User: The target is the Yqey-like protein from Candidatus Kinetoplastibacterium.

Target sequence: MDSSNIKNNITSYIKEALKQKQTIRLSTLRLLLASIKEKEINKQADLSDVEIISIIQTQIKQRLESIKAFEAANRQEKAEQEREEIIILKELLPNQASIEEILEAIDKTILSIKTDVMDKSLIGKILKELKKNFFGRADMSFISQEVHKRLNIKNN

Starting minibinder sequence: SRSVRRAAERLERRFLRSLEQIVREAERAAERLGPEGREEIRVIAELEKEQMGRRFEARMARVEAQAQ

Structure prediction before any mutation:
Amino acid sequence: MDSSNIKNNITSYIKEALKQKQTIRLSTLRLLLASIKEKEINKQADLSDVEIISIIQTQIKQRLESIKAFEAANRQEKAEQEREEIIILKELLPNQASIEEILEAIDKTILSIKTDVMDKSLIGKILKELKKNFFGRADMSFISQEVHKRLNIKNN
Amino acid sequence: SRSVRRAAERLERRFLRSLEQIVREAERAAERLGPEGREEIRVIAELEKEQMGRRFEARMARVEAQAQ
């Protein structure tokens, strides 16, 4: 593997999906590459891996929302296709932090920032620090839920 | 119901405006490109419109399910 260029991996995976006639994988990767190229044309420069990771995460979030909508409409087959596409997109992300790593960081961050007053501004400080530590490596919705549980504060 | 119909109409209008924006942005980007770049932008826009249609389908399915 060359110098860890996610875009090169995407291009290689597209060629493989075409050869193996993997229709869902091909369409998912082609859409991702198109989104990357559009931003590169507007920027007039290549995107960094960090910028590409952001695009991947946005596309995953959009599919999670579609899953919820399709399940609410009892369209399970459509929801399963969205799940398959999420798996494909996640394969392109850097190694994700384990659940154990995430929970340990949450506990450490709460202890390091803890004050006498437990309020919503404390949650914001904790989440800001955790977002900085895990950029691109963890699901921030999961982190937010776990922080709220540990502080026993209603999630807004 | 009337509430569901209004929600569906709002989604459709938002969807149509999103499609128009994709086309407009593609046209603007194409002004700086030669023939091969313009064809590439056209393909990109088609894929983006297809994805927007899939998102619209999901949202509309949810709205229609609320009528039940």
């Amino acid at each position: 593997m060359d110098s860890s260029n996610i875009k090169n991996n995407i291009t290689s995976y597209i060629k493989e999906a075409l050869k193996q006639k993997q229709t869902i994988r091909l369409s998912t990767l082609r859409l991702l590459l198109a989104s990357i190229k559009e931003k590169e044309i507007n920027k007039q420069a290549d995107l960094s891996d960090v910028e590409i990771i952001s695009i991947i995460q946005t596309q995953i979030k959009q599919r999670l929302e579609s899953i919820k909508a399709f399940e609410a409409a009892n369209r399970q087959e459509k929801a399963e296709q969205e799940r398959e596409e999420i798996i494909i997109l996640k394969e392109l992300l850097p190694n994700q932090a384990s659940i154990e790593e995430i929970l340990e960081a949450i506990d450490k961050t709460i202890l390091s920032i803890k004050t006498d007053v437990m309020d919503k501004s404390l949650i914001g400080k904790i989440l800001k620090e955790l977002k900085k530590n895990f950029f691109g490596r963890a699901d921030m919705s999961f982190i937010s839920q776990e922080v709220h549980k540990r502080l026993n504060i209603k999630n807004n | 119901s009337r509430s569901v119909r209004r929600a569906a109409e709002r989604l459709e209008r938002r969807f149509l405006r999103s499609l128009e924006q994709i086309v407009r942005e593609a046209e603007r980007a194409a002004e700086r490109l030669g023939p091969e770049g313009r064809e590439e932008i056209r393909v990109i826009a088609e894929l983006e419109k297809e994805q927007m249609g899939r998102r619209f389908e999901a949202r509309m399915a949810r709205v229609e399910a609320q009528a039940q």

All structures and binding effects discussed here are computed predictions rather than measurements. What does Gln51Gly+Arg62Phe+Ala65Ser do to the binder?

Reply: Computed binding goes up, and this mutant becomes the running best. All three replacements lie in the binder's second helix. Arg62 rested on target Ala69, while Phe62 covers both Ala69 and Ala72, small nonpolar residues that plausibly suit a flat ring. Ser65 keeps the contact with target Ala73, and Gly51 nearly loses the one with target Leu31. No replacement can be credited alone.

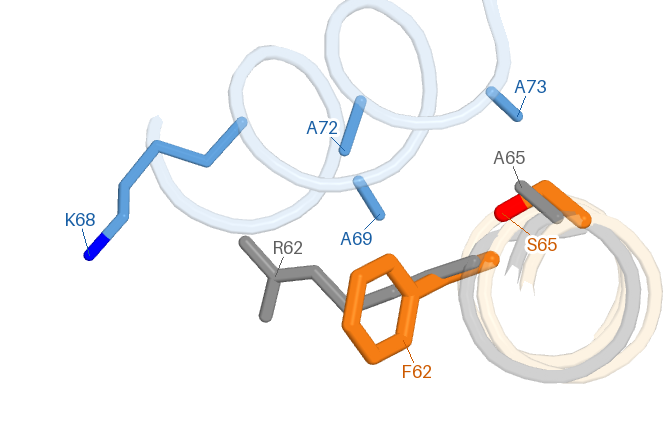
Arg62Phe and Ala65Ser near target Lys68, Ala69, Ala72 and Ala73, with old side chains gray, new ones orange and target residues blue. The close-ups each come from a single predicted structure, whose polar contacts are dashed; a bond that most other predictions lack is treated as absent in the text.

User: What about Arg54His+Phe62Val?

Reply: The modelled interface deteriorates sharply. In the running best, Arg54 forms salt bridges with target Glu82 and Glu85, and Phe62 covers the alanine pair. Valine offers less surface and suits a helix less well, but the mutant has no reliable placement on the target, so the cause is uncertain.

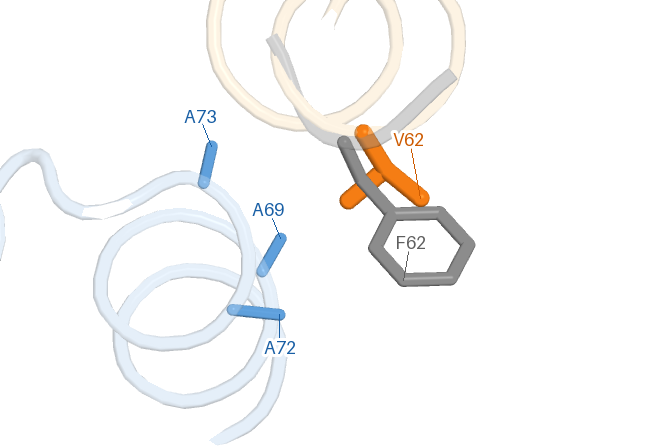
Phe62Val beside target Ala69, Ala72 and Ala73.

User: How does Arg54Tyr+Glu57Leu fare?

Reply: It is predicted to bind far more weakly. Besides Arg54, it removes Glu57, which lies against target Phe70 and pairs with target Arg75 and Lys78. Leucine cannot form those salt bridges, which may matter, though the predicted arrangement is too uncertain to show new contacts.

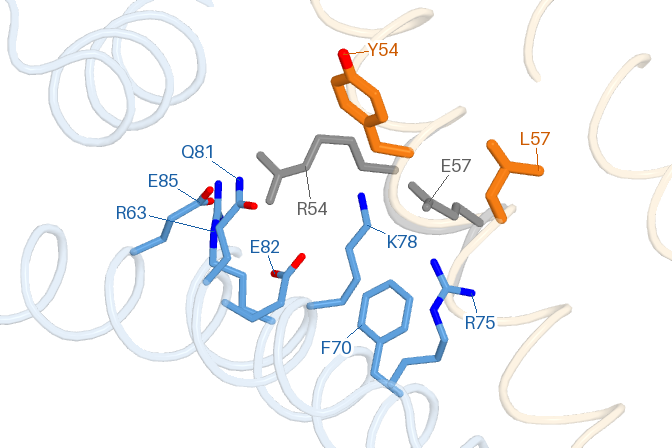
Arg54Tyr and Glu57Leu, overlaid on the earlier design's pose, with target Arg63, Phe70, Arg75, Lys78, Glu82 and Glu85.

User: And Glu57Gln+Ala61Lys+Phe62Ile?

Reply: Computed binding drops steeply, again without a dependable pose. Gln57 gives up the negative charge, Lys61 puts a long positive side chain where alanine met target Phe70, and Ile62 removes the ring. Any of these could be responsible.

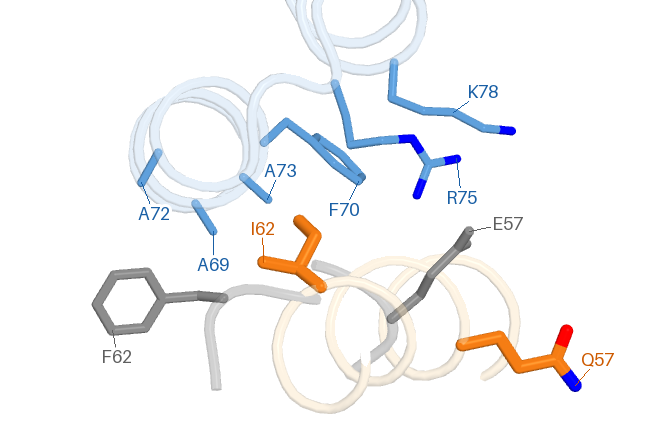
Phe62Ile and Glu57Gln with target Ala69, Phe70, Ala72, Arg75 and Lys78.

User: What happens with Arg32Ile+Glu48Tyr?

Reply: The pair is predicted to destabilize the complex. Arg32, in the binder's first helix, donates a hydrogen bond to the backbone of target Ile41, whereas Ile32 only leans on target Ile41 and Gln44. In the second helix, Tyr48 removes a negative charge beside target Glu38, hydrogen-bonds to it and touches target Ser35. The lost backbone bond or the ring's bulk may outweigh that relief.

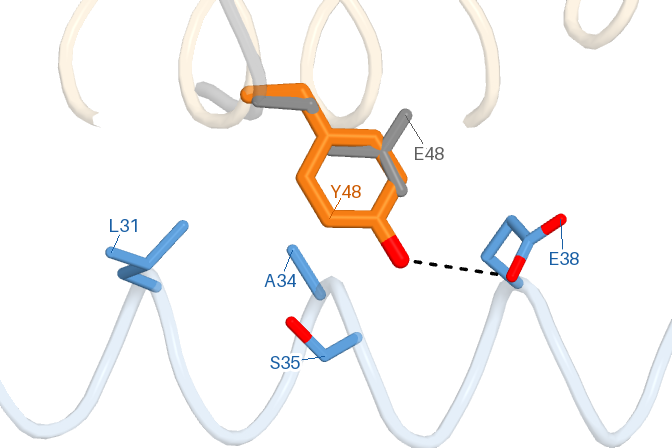
Glu48Tyr among target Leu31, Ala34, Ser35 and Glu38.

User: What does Glu25Lys+Glu48Leu do?

Reply: The modelled interface improves, making this the new running best. Both glutamates, one from each binder helix, sat near target Glu38, like charge against like. Lys25 now forms a salt bridge with it, and Leu48 nestles against target Ala34, Ser35 and Glu38. Swapping repulsion for attraction and nonpolar packing probably explains the gain, though each replacement's share is unknown. Binder Arg55 also shifts its hydrogen bond from target Gln62 to Ser66.

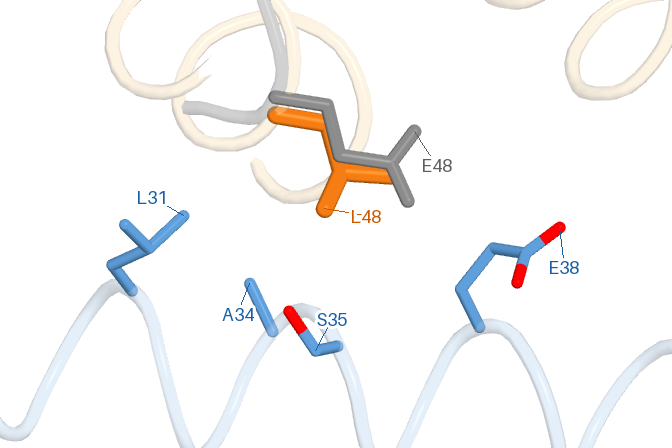
Glu48Leu among target Leu31, Ala34, Ser35 and Glu38.

User: How about Lys25Tyr+Leu48Ser+Phe62Ile?

Reply: Computed binding falls a long way. Tyr25 trades the salt bridge for packing against target Glu38 and Asn42 and a hydrogen bond to the Glu38 backbone. Ser48 only grazes Glu38, and Ile62 reaches target Ala69 but not Ala72. Losing a charge pair and nonpolar coverage together is the likely cost.

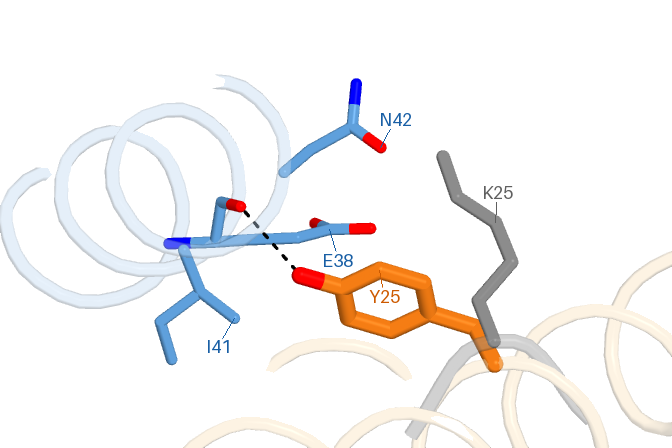
Lys25Tyr beside target Glu38, Ile41 and Asn42.

User: What is the effect of Ile41Val+Leu48Tyr?

Reply: This mutant is predicted to bind much more weakly. The shorter Val41 hardly reaches the target's own Ile41. Tyr48 keeps only target Ser35 of leucine's partners, and the bridge from binder Lys25 to target Glu38 disappears. The ring may fit poorly here and disturb its neighbours.

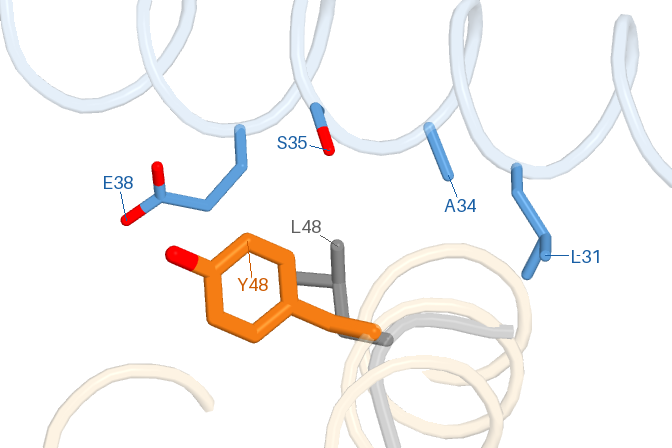
Leu48Tyr with target Leu31, Ala34, Ser35 and Glu38.

User: And Leu47Ile+Ala58Glu?

Reply: These replacements are predicted to destabilize the complex greatly. Ile47 keeps target Ala34 but exchanges Arg30 for Leu31. Ala58 sat against target Ser66 and Phe70, while Glu58 loses Ser66 and brings a negative charge near target Glu82. Binder Glu57 and Ala61 both come off Phe70, suggesting that the larger side chain pushes this stretch of helix away.

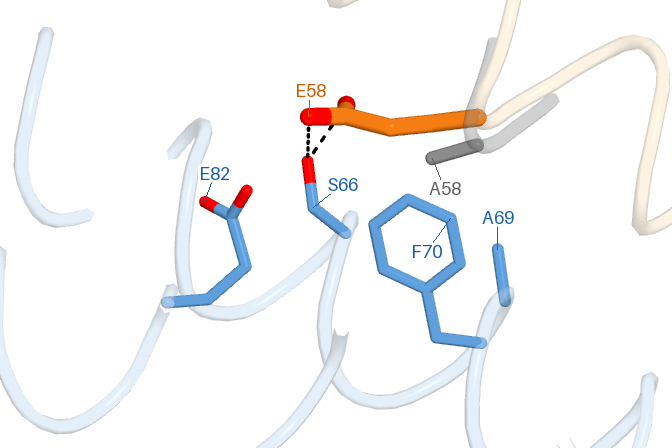
Ala58Glu with target Ser66, Ala69, Phe70 and Glu82.

User: What about Ile41Val+Arg42Gln+Val43Glu?

Reply: Computed binding stays about level, and the running best stands. Val41 loosens the contact with target Ile41, binder position 42 has no lasting contact either way, and Glu43 turns a faint touch on target Arg30 into a salt bridge. Small effects may cancel. Since Val41 is tolerated here, Tyr48 looks the likelier problem in Ile41Val+Leu48Tyr.

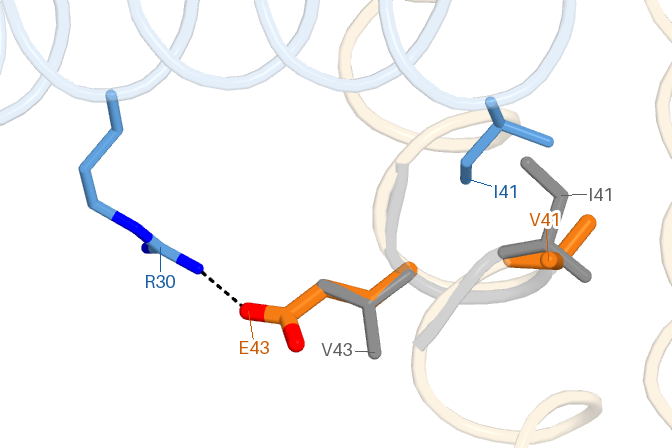
Ile41Val and Val43Glu with target Arg30 and Ile41.

User: How does Leu16Arg+Ile41Leu+Arg54Ala do?

Reply: The modelled interface is essentially as good as before, so nothing is carried forward. Position 16, in the binder's first helix, makes no stable target contact with either residue, and Leu41 just brushes target Ile41. Ala54 gives up the bridges to target Glu82 and Glu85, barely reaching Ser66. Those bridges seem dispensable, so their loss alone is unlikely to explain the His54 and Tyr54 mutants.

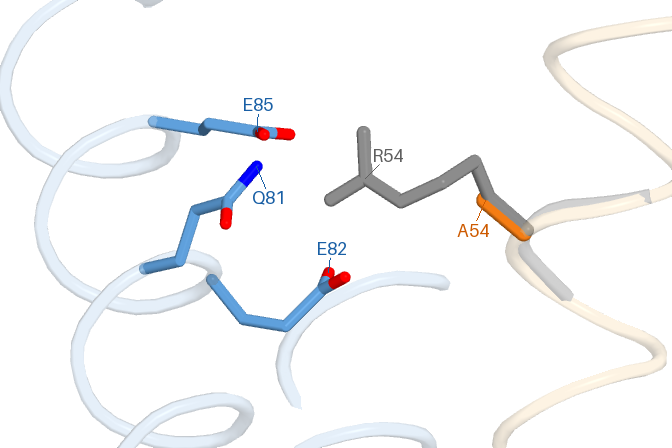
Arg54Ala near target Gln81, Glu82 and Glu85.

User: What comes of Lys25Gln+Leu48Tyr?

Reply: Computed binding goes down heavily. Neutral Gln25 keeps no regular target contact in place of the salt bridge, and Tyr48 merely skims target Ser35 and Glu38. Binder Arg55 also loses its bonds to target Ser66 and Glu82. Both replacements appear to loosen the hold around Glu38.

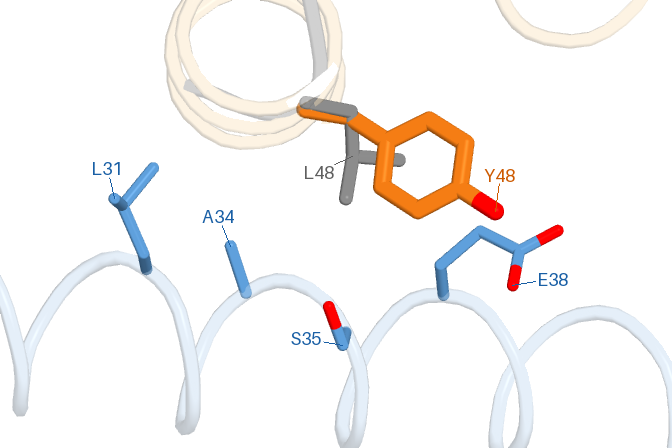
Leu48Tyr beside target Leu31, Ala34, Ser35 and Glu38.

User: And Lys25Met+Ala58Asn+Ala61Asp?

Reply: The modelled interface deteriorates badly. Met25 lies against target Glu38 and Ile41 but has no charge to pair. Asn58 retains target Phe70 and loses Ser66, while Asp61 leaves Phe70 for a salt bridge with target Arg75. Binder Glu57 comes off Phe70 too, so larger polar residues may spoil the close fit around that ring.

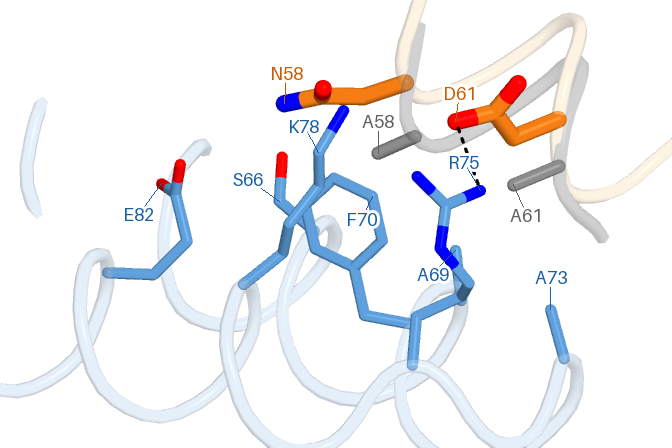
Ala58Asn and Ala61Asp with target Ser66, Ala69, Phe70, Arg75 and Glu82.

User: What does Lys25Arg+Val43Asp+Ala58Met give?

Reply: It is predicted to bind far more weakly. Arg25 preserves the bridge to target Glu38, Asp43 loses only a marginal touch on target Arg30, and Met58 adds target Ala69 to alanine's partners. These contacts do not explain the drop well. Binder Arg55 does lose its bonds to target Ser66 and Glu82, so methionine may be crowding the site.

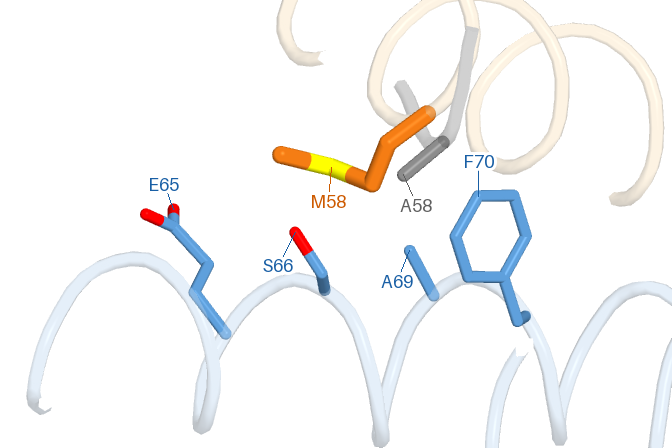
Ala58Met with target Glu65, Ser66, Ala69 and Phe70.

User: How about Lys25Ala+Leu47Glu+Ala61Leu?

Reply: The combination is predicted to destabilize the complex severely. Ala25 cannot reach target Glu38. Glu47 still meets target Arg30 and Ala34, but places a charge where leucine offered a nonpolar surface. Leu61 keeps target Phe70 and adds Arg75. The lost salt bridge is a plausible cause, though the other replacements may contribute.

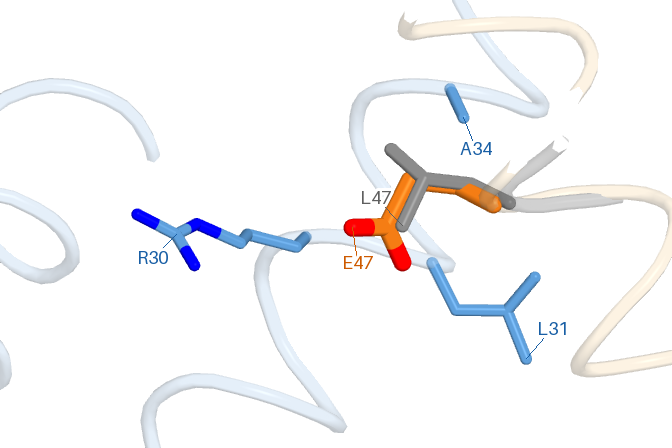
Leu47Glu beside target Arg30, Leu31 and Ala34.

User: What happens with Val43Glu+Arg54Ala+Phe62Tyr?

Reply: Computed binding hardly moves, and the running best is kept. Glu43 forms no lasting bridge to target Arg30 this time, and Ala54 again sheds arginine's salt bridges without apparent cost. Tyr62 covers target Ala69 and Ala72 just as phenylalanine does, which suggests that the ring is what matters.

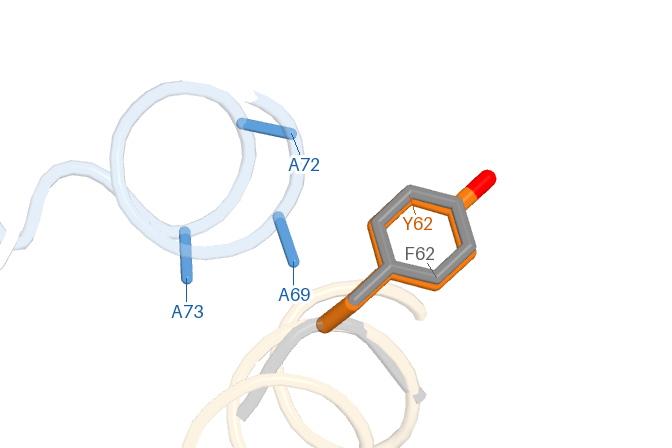
Phe62Tyr beside target Ala69, Ala72 and Ala73.

User: Which design is best overall?

Reply: It is the one combining Gln51Gly+Arg62Phe+Ala65Ser with Glu25Lys+Glu48Leu. It is predicted to bind far more tightly than the starting design, and its interface is modelled with confidence.

Final sequence: SRSVRRAAERLERRFLRSLEQIVRKAERAAERLGPEGREEIRVIAELLKEGMGRRFEARMAFVESQAQ

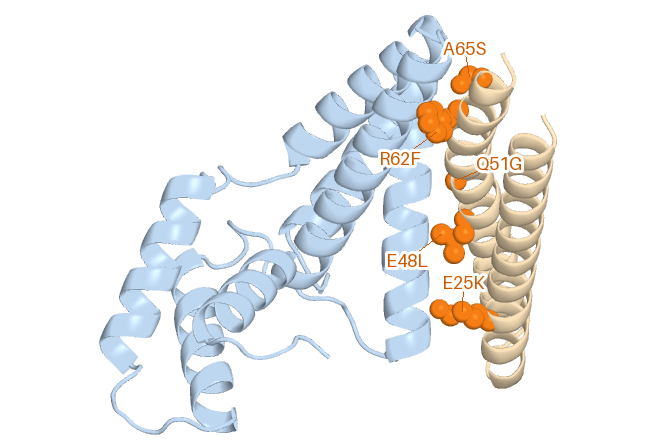
The whole final complex, with the target pale blue, the binder pale orange and side chains that differ from the start as orange spheres.

User: What does this target want from a binder?

Reply: The predictions favor a binder that holds two patches, although every mutant combines replacements, so preferences at single positions are inferences.

Around target Ala34, Ser35 and Glu38, they favor a positive residue at binder position 25 and leucine at 48, flanked by binder Ile44 and Leu47. The best design also keeps Arg32 bonded to the backbone of target Ile41, and Glu40 paired with target Lys37.

Around target Ser66, Ala69, Phe70 and Ala72, they favor small alanines at binder positions 58 and 61, an aromatic ring at 62, and Glu57 to pair with target Arg75 and Lys78. Binder Arg55 supports this patch by bonding to target Ser66 and Glu82.

Binder positions 16 and 41 to 43 appear more forgiving, and 54 accepts alanine. The predictions argue against negative charges near target Glu38, tyrosine or serine at binder position 48, larger side chains at 58 or 61, and valine or isoleucine at 62.